# Substitutions in a helical minibinder against a Csu type fimbrial protein

The target is a Csu type fimbrial protein from *Psychrobacter maritimus*, possibly one domain of it. The chosen site poses an awkward chemical problem. It combines exposed strands with loops rich in small, polar residues, and its greasy patches are modest and scattered. A binder must therefore cover the nonpolar patches while also satisfying polar groups, many of them in the target's own backbone.

The structures and binding effects described here were all computed, and only experiments could confirm them.

Target sequence: MQFKKSLMTATLVTLGGFAAMSSANAASPTSDTFDVTMTVATNCQVVAGDTINLGTVDAGVTPAIGTSTLNVACSTGTPYTISMLPSAVNSAGLGTMKGTSDNEDTIEYQMTSDSAGVIPWTDGSQGGTGTGMATNIPHEVYANVTATNLNVVKPDIYTETITVSVAY

Starting design: SMSSEERYKLRLLIASVKQAIKNYKPKVEHYKDLIDTGKADEEDKEKYKHSKKMVKKFEKLLKELEAQ

Predicted complex (target, then binder):
């Protein structure tokens, strides 16, 4: 019985040798680290589409819905919203084309995000998340004339200038 | 009282404003994360304030539209 207990005591001395073996490994190479670092900034760009040309119509005729394409590129993972001034910000996406010179007549239209011309484009109602600066994300824009005065407006060229902004 | 056509247009406007809120909220989260992790510059802090303001503005507008 004592011999088995004494053998367990000799095993504890052997465990001390394992600690010394670990100390022998500590004489191996030491190591340390340094960083290489850089920062990639968030960015977006937008290219406004072509003019939405609603064409020439006779008095009282509603033109077909017009369309154009915006192209947005944002850095990967960058969330963005699209605004169009003056029609989109703080409005129901309503626009007003003005006549030239001394013509005070106006033609109302709706900026929309759908080809049926019914879903208003409000500030930020279109947006997304960037997939890299080399990748254009297209956004379709529609203009739908909603004016009821087309039979009484003066013959003229009616225009509104839209500024497209991408906020990120 | 509103006509059926006016109610339909109102529902479409509400949907558009809801979509604007959904697009602005990720911006709030993005700039909050930059601030919380110490990576935000002064421009990022202004973008955080702006994005929060836009969410509050559209949530107020949504509440007003839904009350009609």
């Amino acid at each position: 019985m004592q011999f088995k207990k004494s053998l367990m005591t000799a095993t504890l001395v052997t465990l001390g040798g394992f600690a010394a073996m670990s100390s022998a490994n500590a004489a191996s190479p030491t190591s340390d680290t340094f960083d290489v670092t850089m920062t990639v900034a968030t960015n977006c760009q937008v290219v406004a589409g072509d003019t939405i040309n609603l064409g020439t119509v006779d008095a009282g005729v509603t033109p077909a819905i017009g369309t154009s394409t915006l192209n947005v590129a944002c850095s990967t993972g960058t969330p963005y919203t699209i605004s169009m001034l003056p029609s989109a910000v703080n409005s129901a996406g309503l626009g007003t084309m003005k006549g030239t010179s001394d013509n005070e007549d106006t033609i109302e239209y709706q900026m929309t995000s759908d080809s049926a011309g019914v879903i208003p484009w409000t500030d930020g109602s279109q947006g997304g998340t960037g997939t890299g600066m080399a990748t254009n994300i297209p956004h379709e824009v529609y203009a739908n004339v909603t004016a009821t005065n087309l039979n009484v407006v003066k013959p003229d060229i009616y225009t509104e200038t839209i500024t497209v902004s991408v906020a990120y | 009282s509103m006509s059926s056509e006016e109610r339909y247009k109102l529902r479409l406007l509400i949907a558009s404003v809801k979509q604007a809120i959904k697009n602005y909220k990720p911006k709030v989260e993005h700039y909050k994360d930059l601030i919380d992790t110490g990576k935000a510059d002064e421009e990022d802090k202004e973008k955080y304030k702006h994005s929060k303001k836009m969410v509050k503005k559209f949530e107020k507008l949504l509440k007003e539209l839904e009350a009609q």

The starting design was a 68-residue minibinder that met the target mainly through its first helix. Near one end of the contact, binder residues L12 and L13 lay against V118 and P120 of the target, and S16 hydrogen-bonded to T122 and to the backbone of P120. In the middle, A20 and N23 met the loop at G124 and S125, while Y24 reached T81 and D123, the only charged target residue at the site. Further along, K27, H30 and Y31 covered P79 and Y168. The second helix added K47, at Y168, and F58, at D123. Each step below altered the best design so far, and a substitution was carried forward only where this is stated.

## 1. S16P

The first step, S16P, scored far above the starting design and was carried forward. S16 had made hydrogen bonds to T122 and to the backbone of P120. P16 gave up both, resting instead against I119 and T122, while L12 gained contact with P120 and Y24 lost its hydrogen bond to D123. The nonpolar ring may suit this patch better than a hydroxyl, but the contacts alone do not account for so large a gain, especially as proline often disturbs helices.

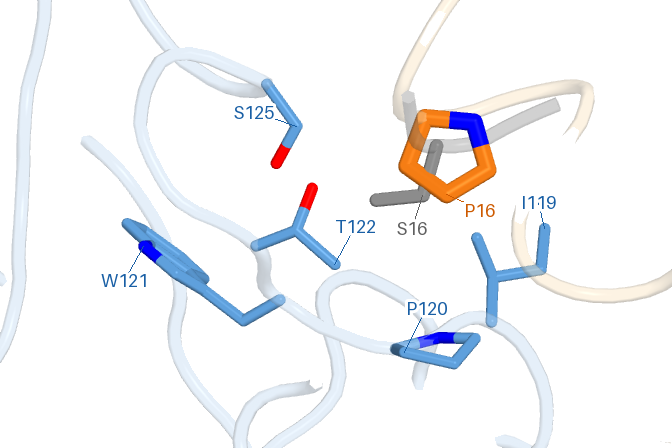
Close-up of S16P, with the old side chain in gray, the new one in orange and target residues I119, P120, W121, T122 and S125 in blue. In every panel, a dashed line is a polar contact in that particular model; the discussion ignores those that don't recur across predictions.

## 2. L12G and L13M

Together, L12G and L13M were predicted to weaken binding, and the best design so far stayed as it was. L12 had covered V118 and P120, whereas G12 kept only a marginal approach to P120. M13 held the contacts of L13 with A92 and P120 and added T122. Glycine has no side chain and tends to loosen a helix, which may have contributed, although the pair cannot be separated here.

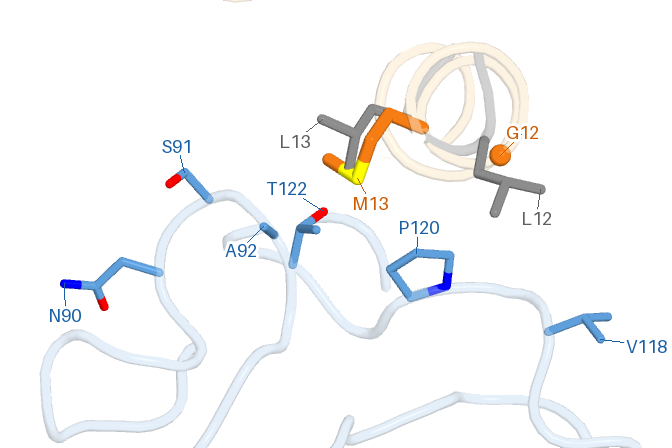
Close-up of L12G and L13M beside target residues N90, S91, A92, V118, P120 and T122.

## 3. A20Y

The substitution A20Y scored far below the best design so far and was not kept. A20 is a small residue in the middle of the first helix, where it sat against G124. With Y20 in its place, the model no longer settled on a reliable placement against the target. Tyrosine is much larger than alanine, so crowding against the loop is a reasonable inference.

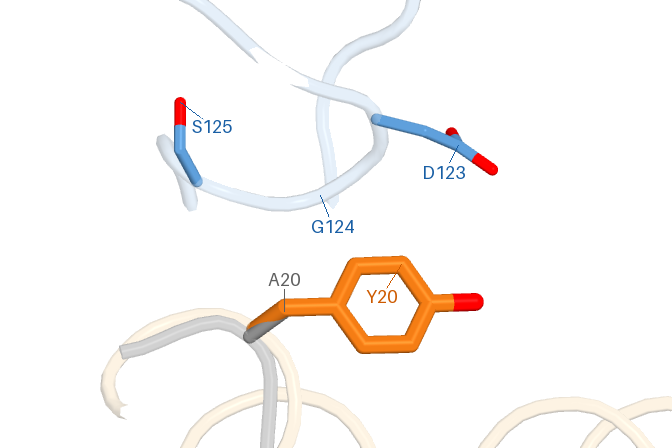
Close-up of A20Y with target residues D123, G124 and S125.

## 4. F58Y

The substitution F58Y left the predicted affinity essentially unchanged, and F58 was retained. This position lies on the second helix, where F58 touched D123. Y58 formed a hydrogen bond to D123, Y24 regained its own bond to the same residue, and N23 came into contact with G127. The added hydroxyl gives a plausible partner for an acidic side chain, yet these extra contacts brought no clear predicted benefit.

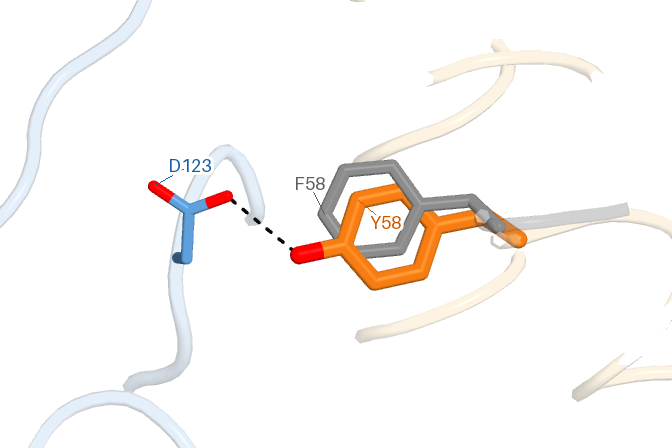
Close-up of F58Y with target residue D123.

## 5. K27V

Predicted affinity decreased sharply with K27V, which was discarded. K27 had been one of the busiest binder residues: it lay along P79 and Y168, and hydrogen-bonded to T81 and to the backbone of A167. No dependable bound arrangement was predicted for V27. Valine is short and nonpolar, so it could not be expected to replace those hydrogen bonds.

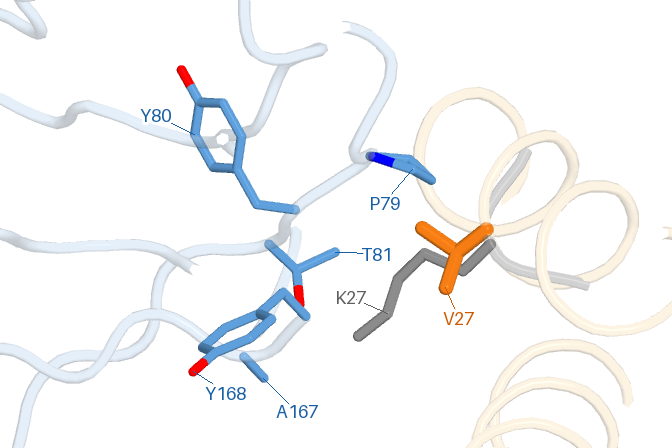
Close-up of K27V, the variant laid onto the earlier design's pose, with target residues P79, Y80, T81, A167 and Y168.

## 6. P16W

The substitution P16W was predicted to impair binding severely, so P16 remained. P16 had rested against I119 and T122, but the position of W16 at the target could not be predicted with confidence. Both residues are largely nonpolar. The likelier difficulty is size, since tryptophan is far bulkier than proline.

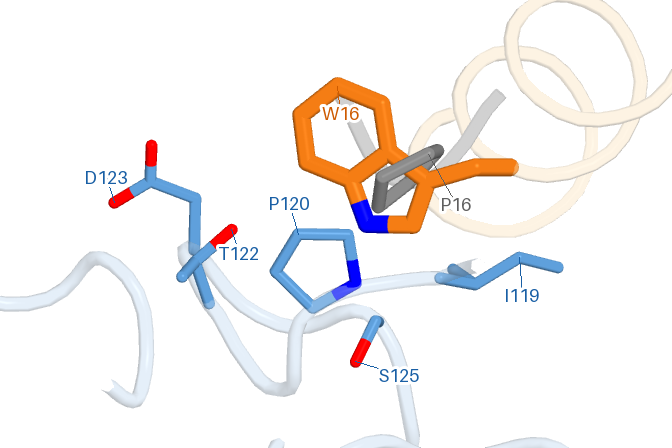
Close-up of P16W with target residues I119, P120, T122, D123 and S125.

## 7. Y8L and N23T

The pair Y8L and N23T scored far below the best design so far, and neither was carried forward. Y8 had only grazed V118, and L8 made no stable contact. N23 had hydrogen-bonded through its side chain to the backbone of G124 and S125; T23 kept the bond to G124, lost the one to S125 and touched G127. L12 also lost P120. Threonine's shorter side chain may serve this loop less well, but the two changes were not tested apart.

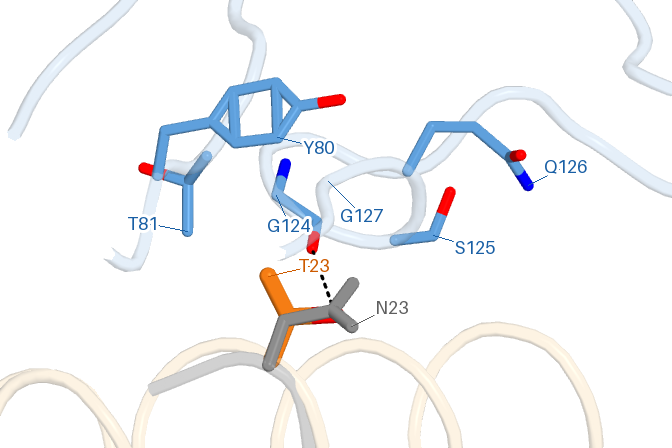
Close-up of N23T with target residues Y80, T81, G124, S125, Q126 and G127.

## 8. N23D

The single substitution N23D was predicted to weaken binding greatly, and N23 was kept. The hydrogen bonds from N23 to the backbone of G124 and S125 could not be carried over to D23, for which no trustworthy bound position emerged. Aspartate is close to asparagine in size but negatively charged. That charge is probably unwelcome in a loop that already contains D123.

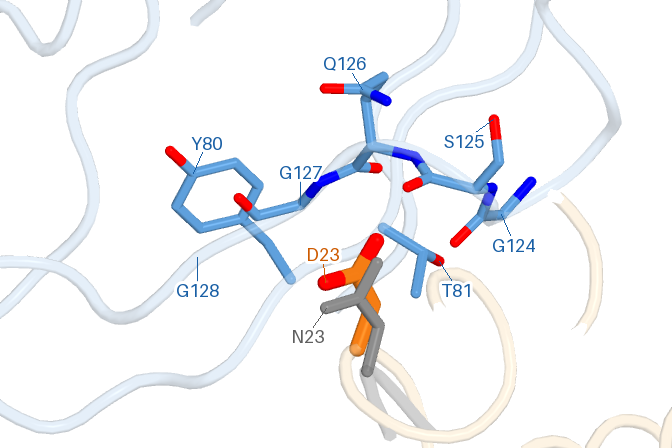
Close-up of N23D, the variant laid onto the earlier design's pose, with target residues Y80, T81, G124, S125, Q126, G127 and G128.

## 9. K27E

Returning to position 27, K27E scored far below the best design so far and was rejected. K27 still held P79, Y168, T81 and the backbone of A167 in the parent design. The prediction for E27 gave no reliable contacts to compare with these. Glutamate is polar and fairly long, so the reversal of charge is the most likely problem.

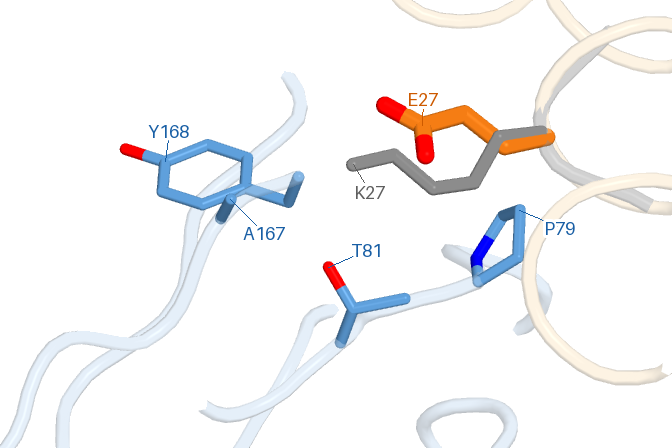
Close-up of K27E, the variant laid onto the earlier design's pose, with target residues P79, T81, A167 and Y168.

## 10. K27A

For K27A, too, predicted affinity fell steeply, and the lysine stayed. Alanine removes nearly all of the side chain that had spanned P79 and Y168 and bonded to T81 and the A167 backbone. The bound arrangement of A27 was too uncertain to interpret. The loss of both length and polarity is a sufficient, though inferred, explanation.

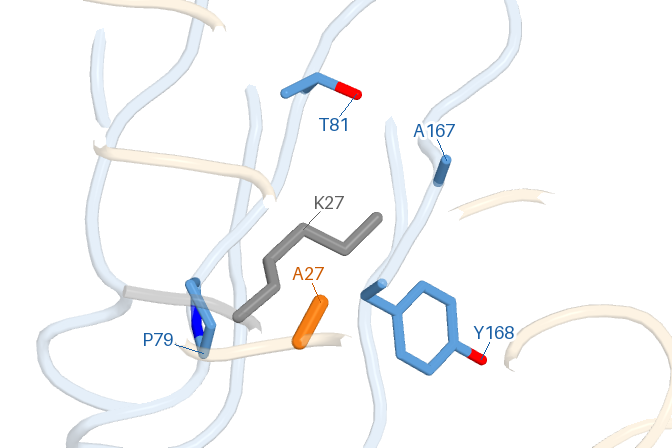
Close-up of K27A with target residues P79, T81, A167 and Y168.

## 11. L12V and K27L

The combination of L12V and K27L was predicted to impair binding severely, leaving the best design so far unchanged. L12 had touched V118 and P120, and K27 had made its usual contacts and hydrogen bonds. Neither replacement could be placed confidently. Leucine at position 27 is sizeable but cannot form lysine's side-chain hydrogen bonds, which may matter here; the share due to L12V is unknown.

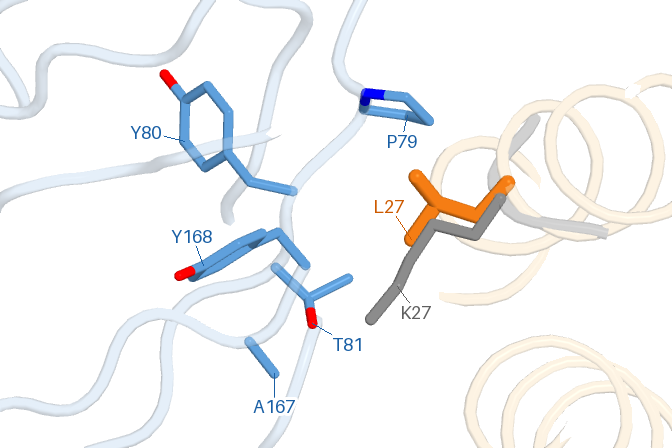
Close-up of K27L, the variant laid onto the earlier design's pose, with target residues P79, Y80, T81, A167 and Y168.

## 12. P16R and Y24R

With P16R and Y24R introduced together, the design scored far below its parent, and both were dropped. P16 had contacted I119 and T122, while Y24 had lain against T81. No dependable contacts were predicted for either arginine. Two long, charged side chains replaced a compact ring and an aromatic one, a poor exchange by inference, but the damage cannot be assigned to one of them.

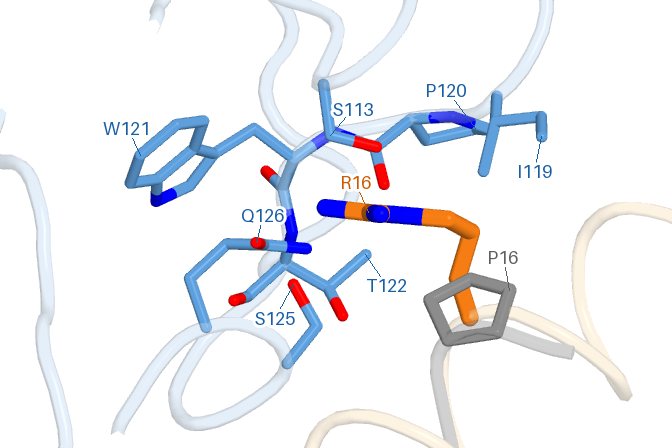
Close-up of P16R, the variant laid onto the earlier design's pose, with target residues S113, I119, P120, W121, T122, S125 and Q126.

## 13. Q19T and K47A

The joint change Q19T and K47A was predicted to weaken binding greatly and was not adopted. T19 still touched S125, as Q19 had. On the second helix, K47 had covered Y168 and hydrogen-bonded to its backbone, whereas A47 merely skimmed that residue. N23 lost its bond to the S125 backbone, although Y24 regained D123 and K27 reached Y80. The shortened side chain at position 47 is a plausible cause, but this pair does not isolate it.

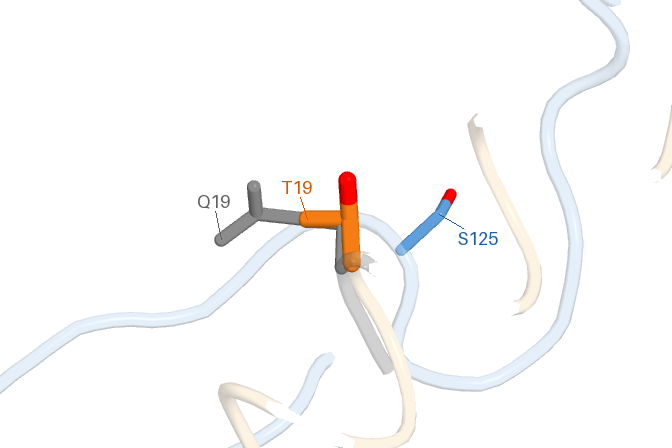
Close-up of Q19T with target residue S125.

## 14. Y24F

The substitution Y24F scored far below the best design so far, so Y24 was retained. F24 preserved the contact with T81 and added G124, while Q19 lost S125. These modest changes do not explain the size of the drop. Because the two side chains differ only by a hydroxyl, that group presumably matters near this polar loop, even though Y24 showed no hydrogen bond in the parent design.

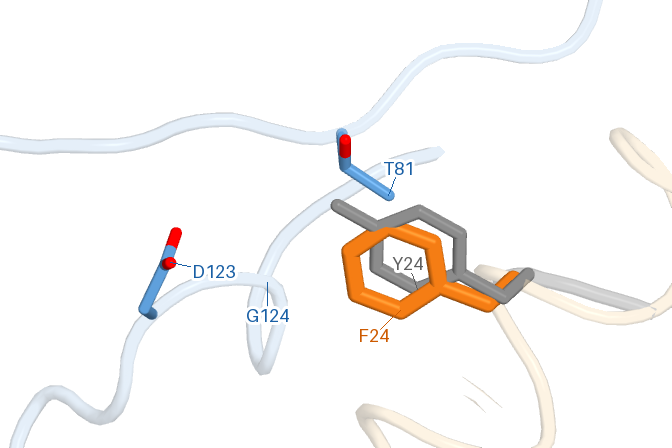
Close-up of Y24F with target residues T81, D123 and G124.

## 15. K27I and K47P

The pair K27I and K47P brought a large fall in predicted affinity, and both lysines were kept. In the parent, each hydrogen-bonded to target backbone, K27 at A167 and K47 at Y168, and both lay against Y168. Neither new residue had a reliable predicted position. Both replacements lack a polar side chain, which may be the shared fault, but their separate effects are unknown.

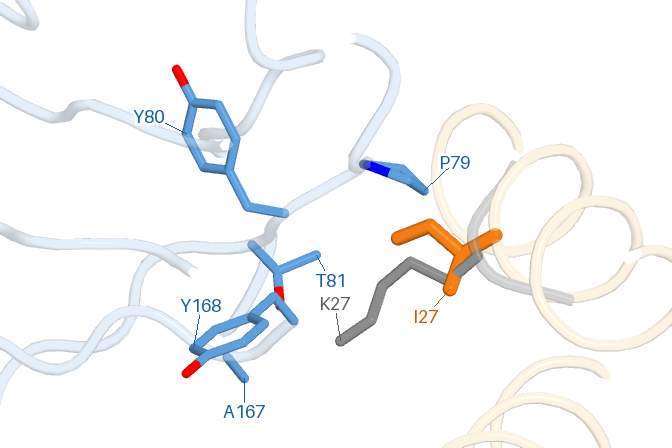
Close-up of K27I, the variant laid onto the earlier design's pose, with target residues P79, Y80, T81, A167 and Y168.

## 16. H30F

The substitution H30F was predicted to strengthen binding greatly and was carried forward. H30, towards the end of the first helix, had touched only P79. F30 kept that contact and extended it to T42 and T78. The larger, nonpolar aromatic ring probably covers this surface more fully than histidine did.

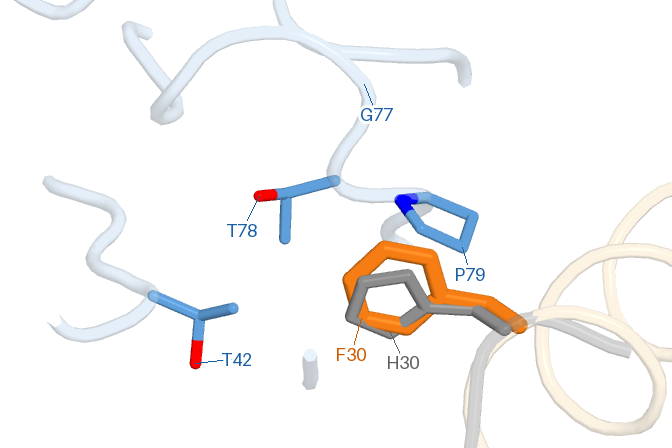
Close-up of H30F with target residues T42, G77, T78 and P79.

## 17. L12A

The substitution L12A made almost no difference to the score, and L12 was left in place. In the current parent, L12 touched P120, and A12 did the same. This end of the helix apparently tolerates a smaller nonpolar residue, at least when the change is made alone.

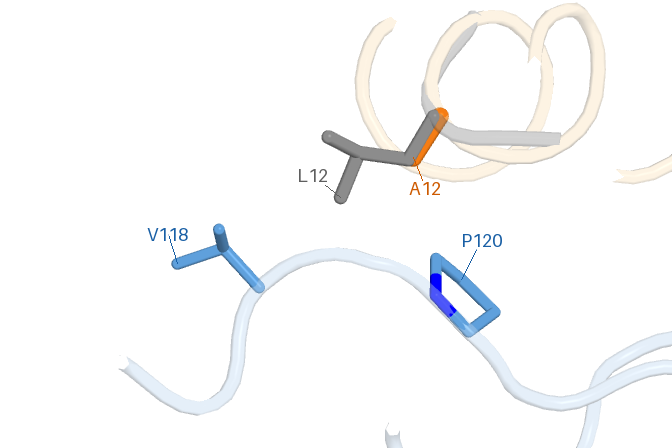
Close-up of L12A with target residues V118 and P120.

## 18. L34K and F58Y

Together, L34K and F58Y were predicted to improve binding, a plain rather than a large gain, and both were carried forward. L34 had no lasting target contact, and K34 came only marginally near T42. F58 had just brushed D123; Y58 both touched it and hydrogen-bonded to it. Y24 likewise gained contact with D123 and a hydrogen bond to it, while N23 lost its bond to the S125 backbone. The polar contacts at D123 may help, but F58Y alone had been neutral in an earlier background, so the credit remains undivided.

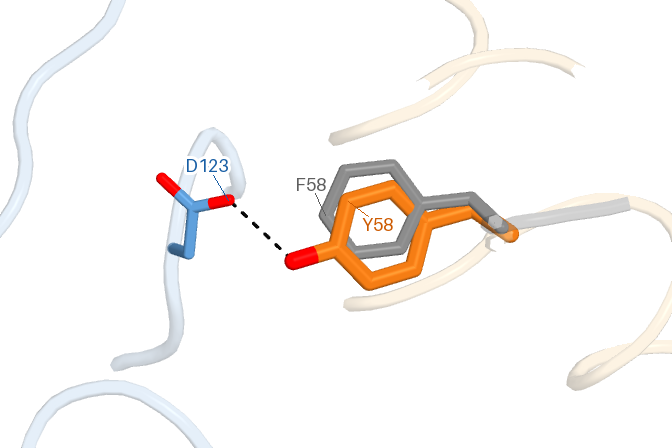
Close-up of F58Y with target residue D123.

## 19. K27L

Tested singly, K27L scored far below the best design so far and was not kept. This time the replacement had a clear position: L27 touched P79, Y80 and Y168, but the hydrogen bonds to T81 and the A167 backbone were gone. Y24 lost some contact with D123, while P16 gained I119 and N23 regained the S125 backbone. Nonpolar contact was thus maintained, which suggests that the missing polar interactions were costly.

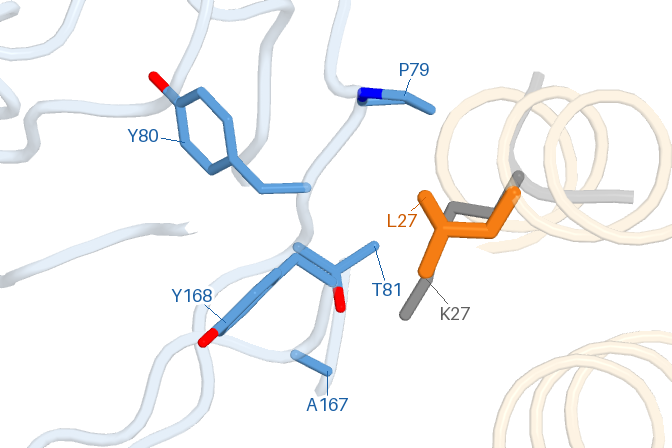
Close-up of K27L with target residues P79, Y80, T81, A167 and Y168.

## The final design

The best design overall was the one reached at step 18, carrying S16P, H30F, L34K and F58Y. It scored far above the starting design.

Final design: SMSSEERYKLRLLIAPVKQAIKNYKPKVEFYKDKIDTGKADEEDKEKYKHSKKMVKKYEKLLKELEAQ

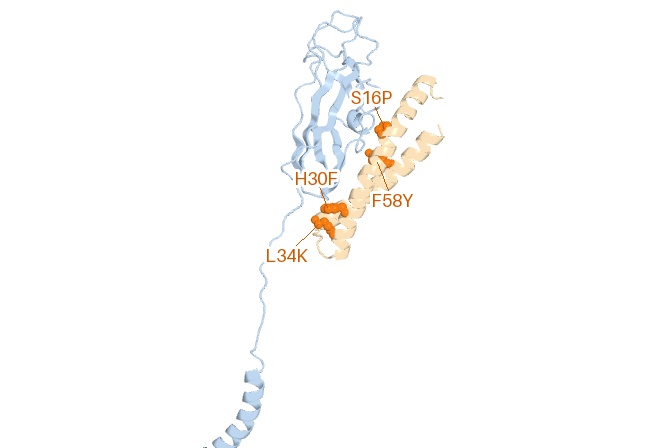
The whole final complex, with the target in pale blue, the binder in pale orange and the side chains that differ from the start as orange spheres.

## What this target wants from a binder

The predictions favor a first helix that alternates nonpolar cover with precise polar contacts. Position 27 gives the clearest lesson. Lysine there spans P79 and Y168 while bonding to T81 and the A167 backbone, and every replacement tried, whether small, greasy or acidic, was predicted to be far worse. Position 30 favors a large nonpolar aromatic residue against T42, T78 and P79.

Facing I119, P120 and T122, position 16 favors proline over serine, and tryptophan was strongly disfavored; arginine also fared badly, but only alongside another change. Position 12 is more forgiving: alanine was neutral, whereas glycine and valine appeared only in losing pairs.

Around the loop from D123 to S125, the predictions favor a small residue at 20, asparagine at 23 and tyrosine at 24. Tyrosine at 20, aspartate at 23 and phenylalanine at 24 should be avoided. Tyrosine at 58 suits D123 on contact grounds, but its benefit is unproven, since it was neutral alone and helped only together with L34K. Lysine at 47 appears worth keeping for its contacts with Y168, though it too was changed only in pairs. In general, the predictions favor preserving side chains that bond to the target's backbone, and adding bulk only where the surface has room for it.